The target is a bacterial winged helix DNA-binding domain-containing protein.

Target sequence: MATFDHKEINDVIHGRVRLAIMSFLASHSGADDEGGINFTHLKKSINVSDGNLSTHMRKLEEAGYLQVTKQFKGKRPQTLCQLTEEGMSAFKAYLAHLESLLPPR

Starting nanobody binder, numbered sequentially along the chain: EVQLVESGGGLVQPGRSLTLSCAASGFTNDISLDGWYRQAPGKQRELVAAILLGFKSSADSVKGRFTISRDNAKNSIYLQMNSLRPEDTALYYCARLLILPGPEYELYWGQGTQVTVSS

A model of the two together, with the target as the first chain:
């Protein structure tokens, strides 16, 4: 399959949990606080465990796609996240790549 | 067996609205890029709108007028078409691209449903 010979898929995004994180953050119009969506909100929205979410958020942060802010809301610690400009661009490129695999038949 | 079945096409007057439906059956719980394509007479098939895990995109020619959505409970993909114009006349296809681990993809097409916009 000529269209399937390209190896330009973004492996950081091409994981079930990381793709869900990126897609949710790219489509969500609100914020929980100044730094984006809080951890509990994101966890519930994509239905994953705490450990699983933390691991994949770290991978996205290391790639430069996610900005993570740790702060206190009153006495409660909170973790917030949002897509960076680079993250949004990478997600849109990932989607454009997938769309290029849907040629007319 | 997997299947995509479109419905909702027809003849409508300019300025009116129409909702296309695509019933998806037989698929497992895999991540997919779902889309609506159209092909007008004498033209190449073009992507109209796509949805991936709630993230939506649409072609510039239909932005603000067409909205894709997905209802997982009904296993259905929809295209809400508002403010229809004669240039929207085309055969509309539902498509599903299964996103699999690794480099391979599976692509499924429906049969198409005709939308004709004419006064």

All structures and outcomes described here are computed predictions, not laboratory measurements.

The first step is p.Pro103Gly, at a binder CDR3 proline that only grazes target Phe4. This mutation is expected to leave affinity for the target about intact, so the starting design remains the parent sequence. The glycine sits at the edge of target His14, and binder Tyr105 trades target Phe4 for Ile9. Binder Leu52 and Ile99 gain contact with target Tyr94 and His14, respectively. Position 103 probably lies too far out to contribute much.

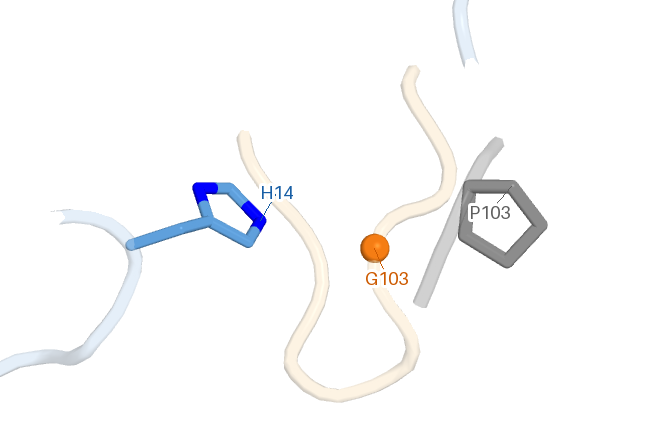
Close-up of p.Pro103Gly, with the old side chain in gray, the new residue in orange and target His14 in blue. Each close-up shows one of several predicted models, with close polar atoms joined by dashes; the text goes by what most predictions agree on, which may be fewer bonds.

The next change to the binder is p.Leu107Pro, in CDR3, where the leucine rests on target Leu102. The predicted outcome for binding is an improvement, and the mutation joins the parent sequence. Proline only brushes target Leu101 and Leu102, but binder Asp30, Ala95 and Leu100 now meet target Arg16, Leu102 and His14, respectively. Hydrogen bonds to target Ser23 and Glu99 are lost, as is the contact of binder Leu33 with target Leu95. The benefit may be indirect, with proline restricting the loop to a more suitable shape.

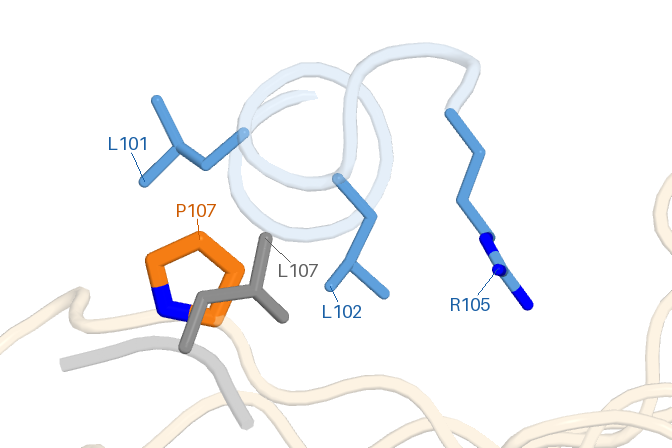
Close-up of p.Leu107Pro with target Leu101, Leu102 and Arg105.

Mutation p.Leu100Arg replaces a CDR3 leucine that lies along the target loop of His14, Gly15 and Arg16. In the prediction it seems to hurt binding, and it is not kept. Arginine retains only a marginal contact with target His14, while binder Tyr105 loses its hydrogen bond to that histidine. Binder Asp30 and Ala95 also part from target Arg16 and Leu102. Lost packing against the loop is a likely cause, perhaps compounded by a positive charge near target Arg16.

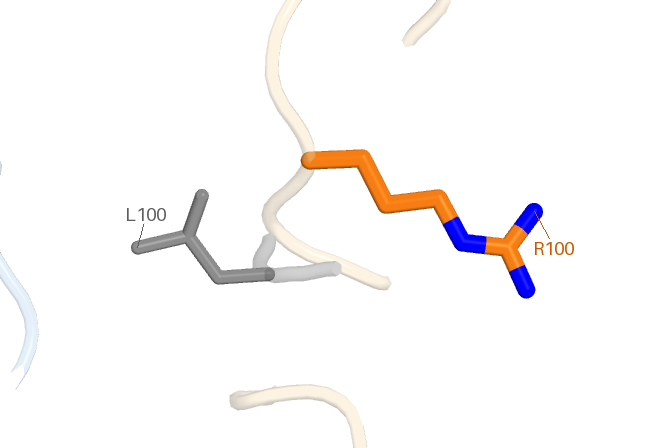
Close-up of p.Leu100Arg, with the old binder laid onto the new pose and no target residue near enough to draw.

Step four, p.Ala50Gly, removes a CDR2 methyl group that scarcely reaches target Glu99. The call is that predicted binding is flat, and the parent sequence stays as it is. Glycine has no consistent contact with the target, which suggests that the methyl group adds little to the interface.

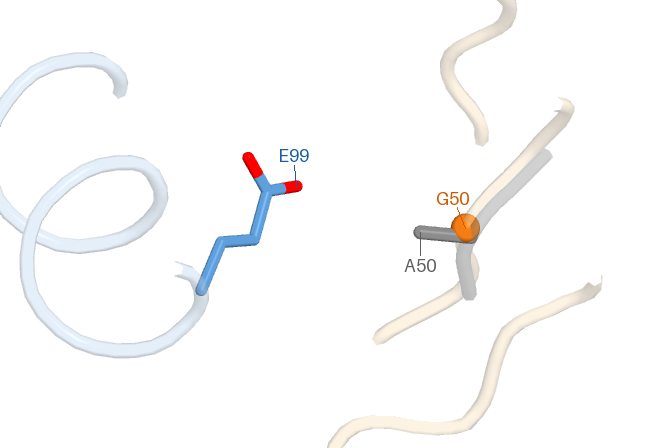
Close-up of p.Ala50Gly with target Glu99.

Mutation p.Phe55Leu alters a CDR2 ring that sits against Ala26, Ser27, Phe91 and Leu95, all in target helices. The likely effect, as modelled, is that binding gets weaker, so the phenylalanine stays. Leucine touches the same residues, and the contacts alone do not explain the decline. A broad, flat ring may cover this patch better than a branched aliphatic side chain.

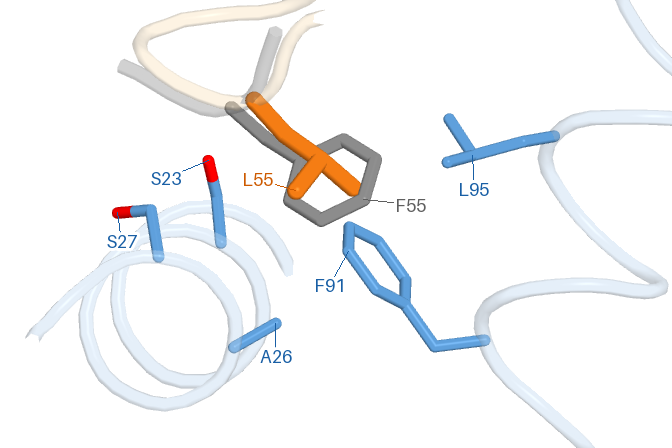
Close-up of p.Phe55Leu with target Ser23, Ala26, Ser27, Phe91 and Leu95.

Step six combines p.Gly54Pro and p.Phe55Tyr. The glycine barely reaches target Ser27, while the phenylalanine covers target Ala26, Ser27, Phe91 and Leu95. Given this pair, binding is expected to be improved, and both enter the parent sequence. Proline lies against target Ser23, Phe24 and Ser27, and tyrosine keeps the partners of the old ring. Binder Leu53 regains a backbone hydrogen bond to target Ser23 but gives up its packing on target Leu19 and Ser23. Proline plausibly adds surface and stiffens the turn, although neither mutation can be credited alone.

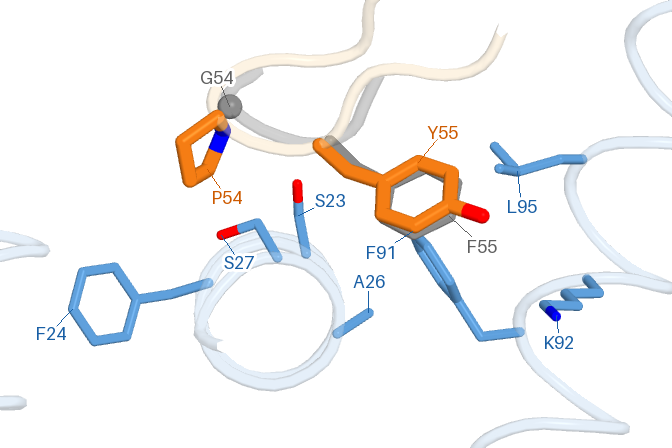
Close-up of p.Gly54Pro and p.Phe55Tyr with target Ser23, Phe24, Ala26, Ser27, Phe91 and Leu95.

Mutation p.Tyr55Arg replaces the ring that now faces target Ala26, Ser27, Phe91 and Leu95. It is expected to lower affinity for the target sharply and is discarded. The binder can no longer be placed reliably, so no new contacts can be assigned. A flexible, charged side chain is probably ill suited to this largely nonpolar patch.

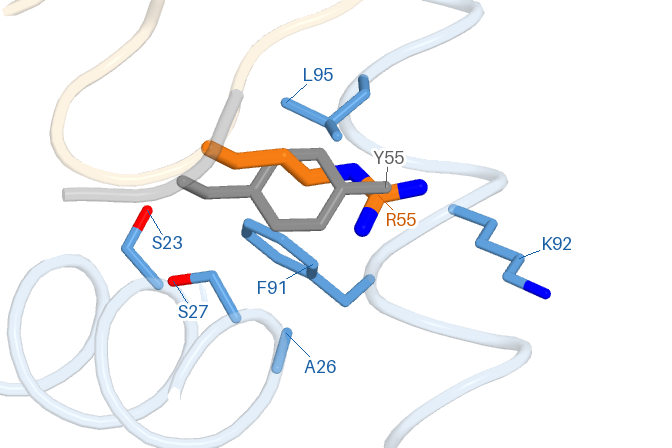
Close-up of p.Tyr55Arg with target Ala26, Ser27, Phe91, Lys92 and Leu95.

Another change is made in CDR2: p.Leu52Tyr. The leucine contacts target Leu19 and Leu95, and its backbone forms a hydrogen bond with target Ser23. The computed outcome for binding is a steep decline, and the parent sequence is retained. The prediction yields no dependable arrangement of the complex. One reading is that tyrosine is too bulky for the space that leucine occupies.

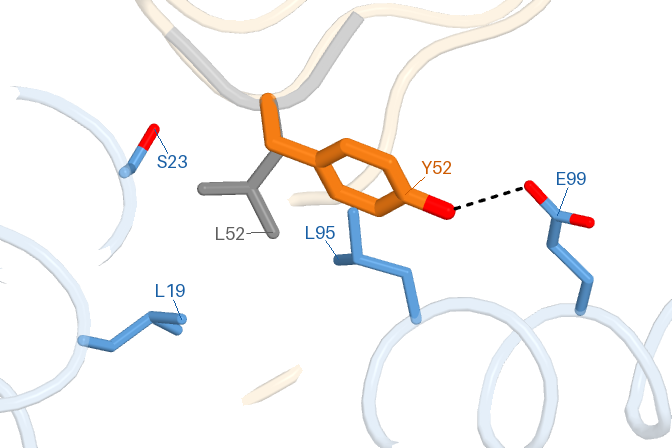
Close-up of p.Leu52Tyr with target Leu19, Ser23, Leu95 and Glu99.

Step nine is p.Tyr105Ile, in CDR3. The tyrosine touches target Phe4, Ile9, His14, Leu98 and Leu101 and is hydrogen-bonded to the histidine. The mutation seems to help predicted binding greatly and is carried forward. Isoleucine keeps only target Leu98 and Leu101, while binder Leu33 recovers its contact with target Leu95. This smaller footprint does not readily explain so large a gain. A compact, branched side chain may fit the target leucines more closely and let neighboring loops settle.

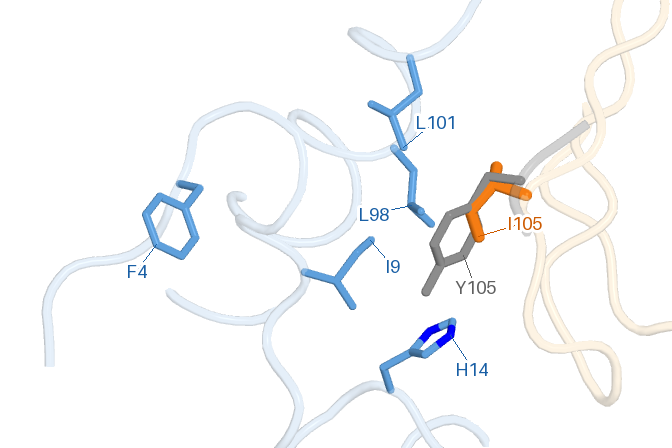
Close-up of p.Tyr105Ile with target Phe4, Ile9, His14, Leu98 and Leu101.

Mutation p.Leu52Val shortens a residue that, in the new parent sequence, touches target Leu19 and Phe91 and makes a backbone hydrogen bond to target Ser23. Here predicted binding is down, and leucine is kept. Valine meets target Leu19 and Leu95 but not Phe91, and neither it nor binder Tyr55 holds a backbone hydrogen bond to target Ser23. The shorter, beta-branched side chain may shift CDR2 away from the geometry those bonds need.

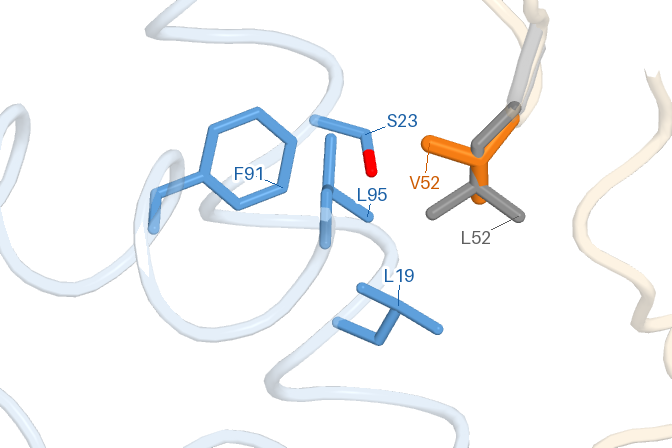
Close-up of p.Leu52Val with target Leu19, Ser23, Phe91 and Leu95.

Step eleven applies p.Leu52Tyr to the parent sequence carrying Ile105, where the leucine contacts target Leu19, Ser23 and Phe91. The expected effect is that binding gets much weaker, and the mutation is dropped. Tyrosine leans on target Leu19 and Ser23 and keeps the backbone hydrogen bond, but it misses target Phe91. Binder Leu47 gains target Glu99, whereas binder Leu100 leaves target His14 and Gly15. These distant changes suggest that accommodating the ring displaces the binder.

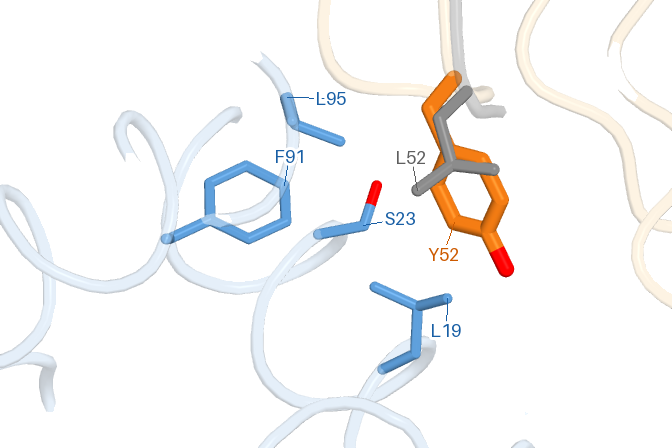
Close-up of p.Leu52Tyr with target Leu19, Ser23, Phe91 and Leu95.

Mutations p.Leu52Phe and p.Ile105Asn come together. The leucine engages target Leu19, Ser23 and Phe91, and the isoleucine lies on target Leu98 and Leu101. Given both, modelled binding is greatly diminished, and neither is kept. Phenylalanine reaches target Leu19, Ser23, Phe91 and Leu95, but binder positions 52, 53 and 55 all lose their backbone hydrogen bonds to that serine. Asparagine merely skims target Phe4 and Leu101. Crowding in CDR2 and a polar group facing leucines could both contribute, and this step does not separate them.

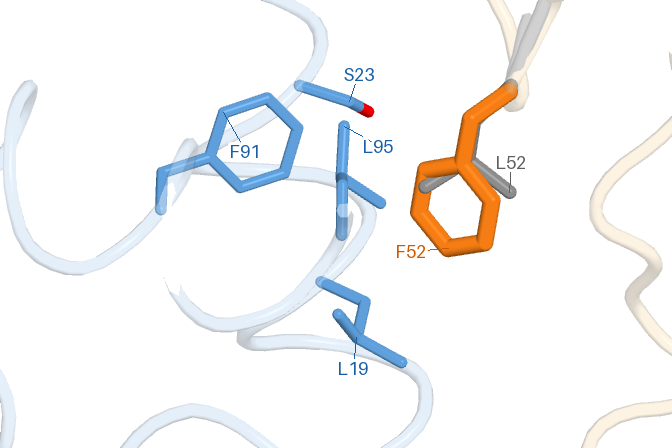
Close-up of p.Leu52Phe with target Leu19, Ser23, Phe91 and Leu95.

Step thirteen pairs p.Leu100Gly with p.Ile105Leu. Binder Leu100 covers target His14 and Gly15, and binder Ile105 meets target Leu98 and Leu101. The pair is expected to lower affinity for the target, leaving the parent sequence unchanged. Glycine hardly touches target His14, although binder Gly102 gains a backbone hydrogen bond to it, and the new leucine holds only target Leu98. Binder Leu33 and Ala95 lose target Leu95 and Leu102, respectively. Reduced nonpolar contact at either mutated site could account for the result.

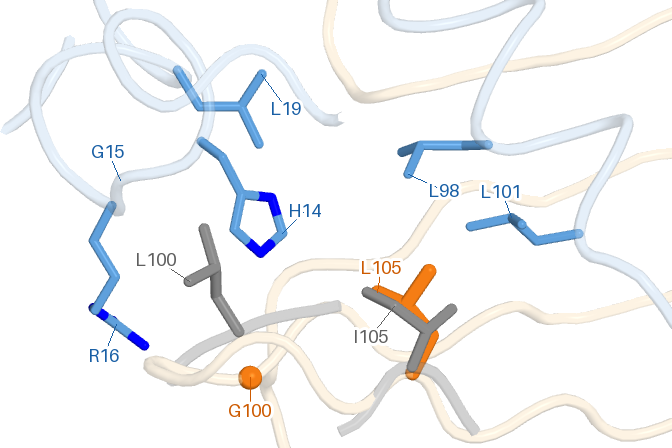
Close-up of p.Leu100Gly and p.Ile105Leu with target His14, Gly15, Arg16, Leu19, Leu98 and Leu101.

The binder next receives p.Leu100Gly alone, removing the side chain that lies on target His14 and Gly15. The predicted outcome for binding is a decline, and the mutation is set aside. Glycine makes no lasting target contact, and binder Tyr55 loses its backbone hydrogen bond to target Ser23. A new salt bridge between binder Asp30 and target Arg16 apparently does not compensate. Together with the arginine variant, this suggests that the target loop favors a nonpolar partner. The glycine could also suffice to explain the preceding step.

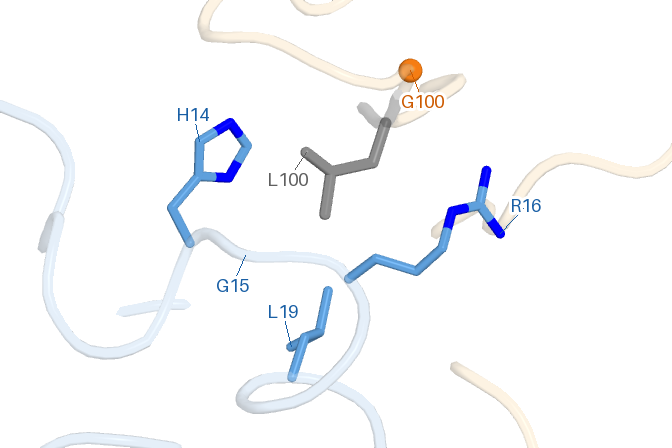
Close-up of p.Leu100Gly with target His14, Gly15, Arg16 and Leu19.

Step fifteen introduces p.Leu97Val and p.Ile105Leu in CDR3. Binder Leu97 sits on target Leu98 and Leu102, and binder Ile105 on target Leu98 and Leu101. The pair seems to hurt computed binding and is not adopted. Both new residues keep those partners, and the new leucine adds target Phe4 and Ile9. Among shifts elsewhere, binder Arg45 loses its hydrogen bond to the backbone of target Pro103, and binder Tyr93 and Leu100 leave target Arg105 and His14, respectively. These losses may outweigh the added contacts, but they cannot be assigned to either mutation.

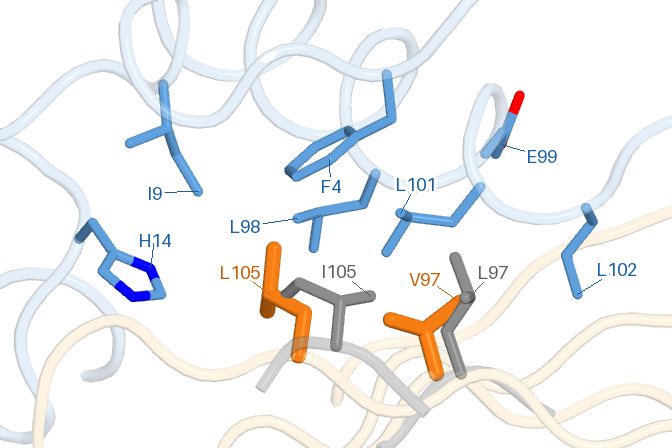
Close-up of p.Leu97Val and p.Ile105Leu with target Phe4, Ile9, Leu98, Leu101 and Leu102.

Mutation p.Leu33Asn changes a CDR1 residue that rests against Leu95, Leu98 and Glu99 on a target helix. The call is that predicted binding is far down, so leucine stays. Asparagine has only a glancing contact with target Leu98. Binder Arg45 and Pro107 lose interactions with target Pro103, and binder Leu100 leaves target Gly15. Because the two side chains are broadly similar in shape, the likely cost is a polar amide on a hydrophobic helix face.

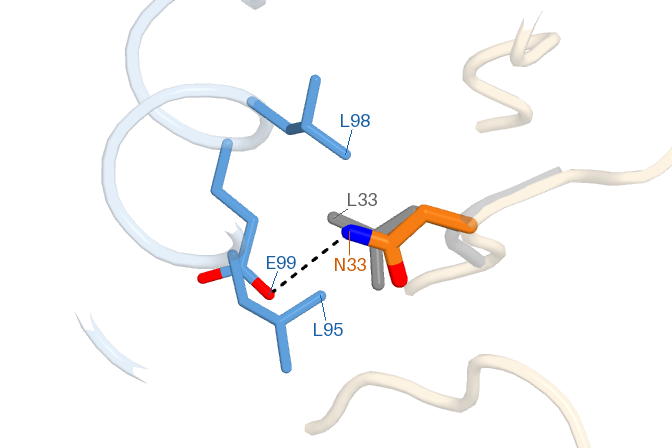
Close-up of p.Leu33Asn with target Leu95, Leu98 and Glu99.

Step seventeen is p.Leu53Ser, at a CDR2 residue whose backbone is hydrogen-bonded to target Ser23. The modelled effect is that binding gets neither appreciably stronger nor weaker, and the parent sequence stands. Serine makes the same bond. The position probably tolerates the exchange because its interaction runs through the main chain.

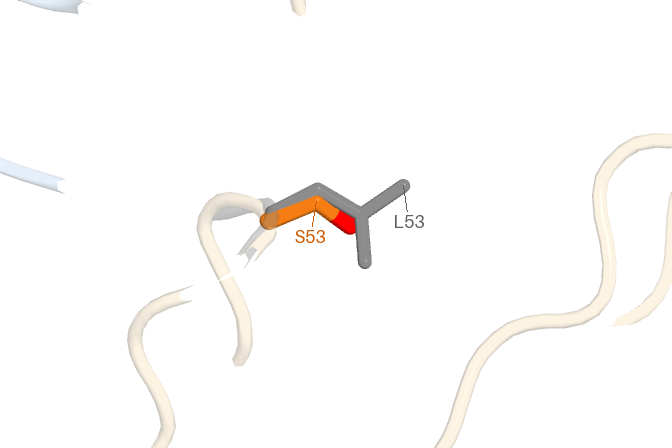
Close-up of p.Leu53Ser, with no target residue near enough to draw.

Mutation p.Tyr55Val replaces a residue that spans target Ser23, Ala26, Ser27, Phe91 and Leu95 and has a backbone hydrogen bond to target Ser23. Given this mutation, binding is expected to be severely diminished, and tyrosine is retained. Valine reaches only target Phe91. Binder Leu52 loses both its hydrogen bond to target Ser23 and its contact with target Phe91, and binder Leu33 separates from target Leu95. As with leucine and arginine here, the result points to a need for an aromatic ring, which may also steady its neighbors.

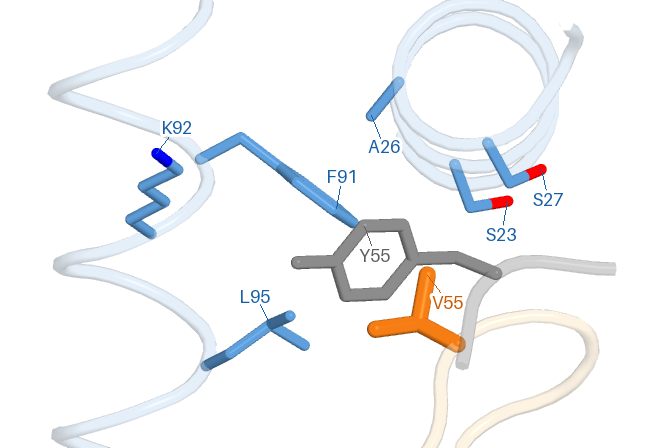
Close-up of p.Tyr55Val with target Ser23, Ala26, Ser27, Phe91 and Leu95.

The best design overall carries p.Gly54Pro, p.Phe55Tyr, p.Tyr105Ile and p.Leu107Pro. It is predicted to bind far better than the starting nanobody, and its interface is modelled with confidence.

Final sequence: EVQLVESGGGLVQPGRSLTLSCAASGFTNDISLDGWYRQAPGKQRELVAAILLPYKSSADSVKGRFTISRDNAKNSIYLQMNSLRPEDTALYYCARLLILPGPEIEPYWGQGTQVTVSS

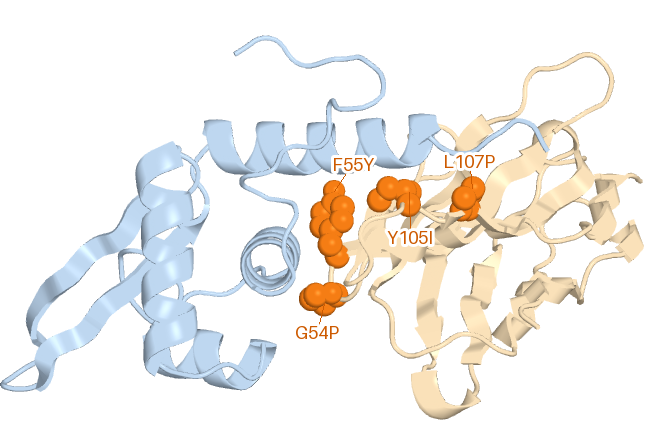
The whole final complex, with the target in pale blue, the binder in pale orange and the side chains that differ from the start as orange spheres.

The predictions favor a binder that covers the target's helical leucines, Leu95, Leu98, Leu101 and Leu102, with aliphatic side chains. Binder Leu33 and Ile105 have the clearest support in this role, with Leu97 and Ile99 alongside. Binder Leu100 extends the nonpolar contact to target His14 and Gly15, and proline is preferred over leucine at binder position 107. Framework residues Arg45, Trp109, Gly110 and Gln111 add hydrogen bonds to the target's tail at Pro103 and Arg105, although no step tests them directly.

In CDR2, the predictions favor leucine at 52 and an aromatic ring at 55, best as the pair Pro54 and Tyr55, with the loop backbone hydrogen-bonded to target Ser23. Binder positions 50, 53 and 103 tolerate the small residues tried. The predictions argue against a polar residue at binder position 33, a shorter or aromatic one at 52, a nonaromatic one at 55, and arginine or glycine at 100. On this target they appear to reward well-fitted nonpolar side chains more than a wider reach or an extra polar bond.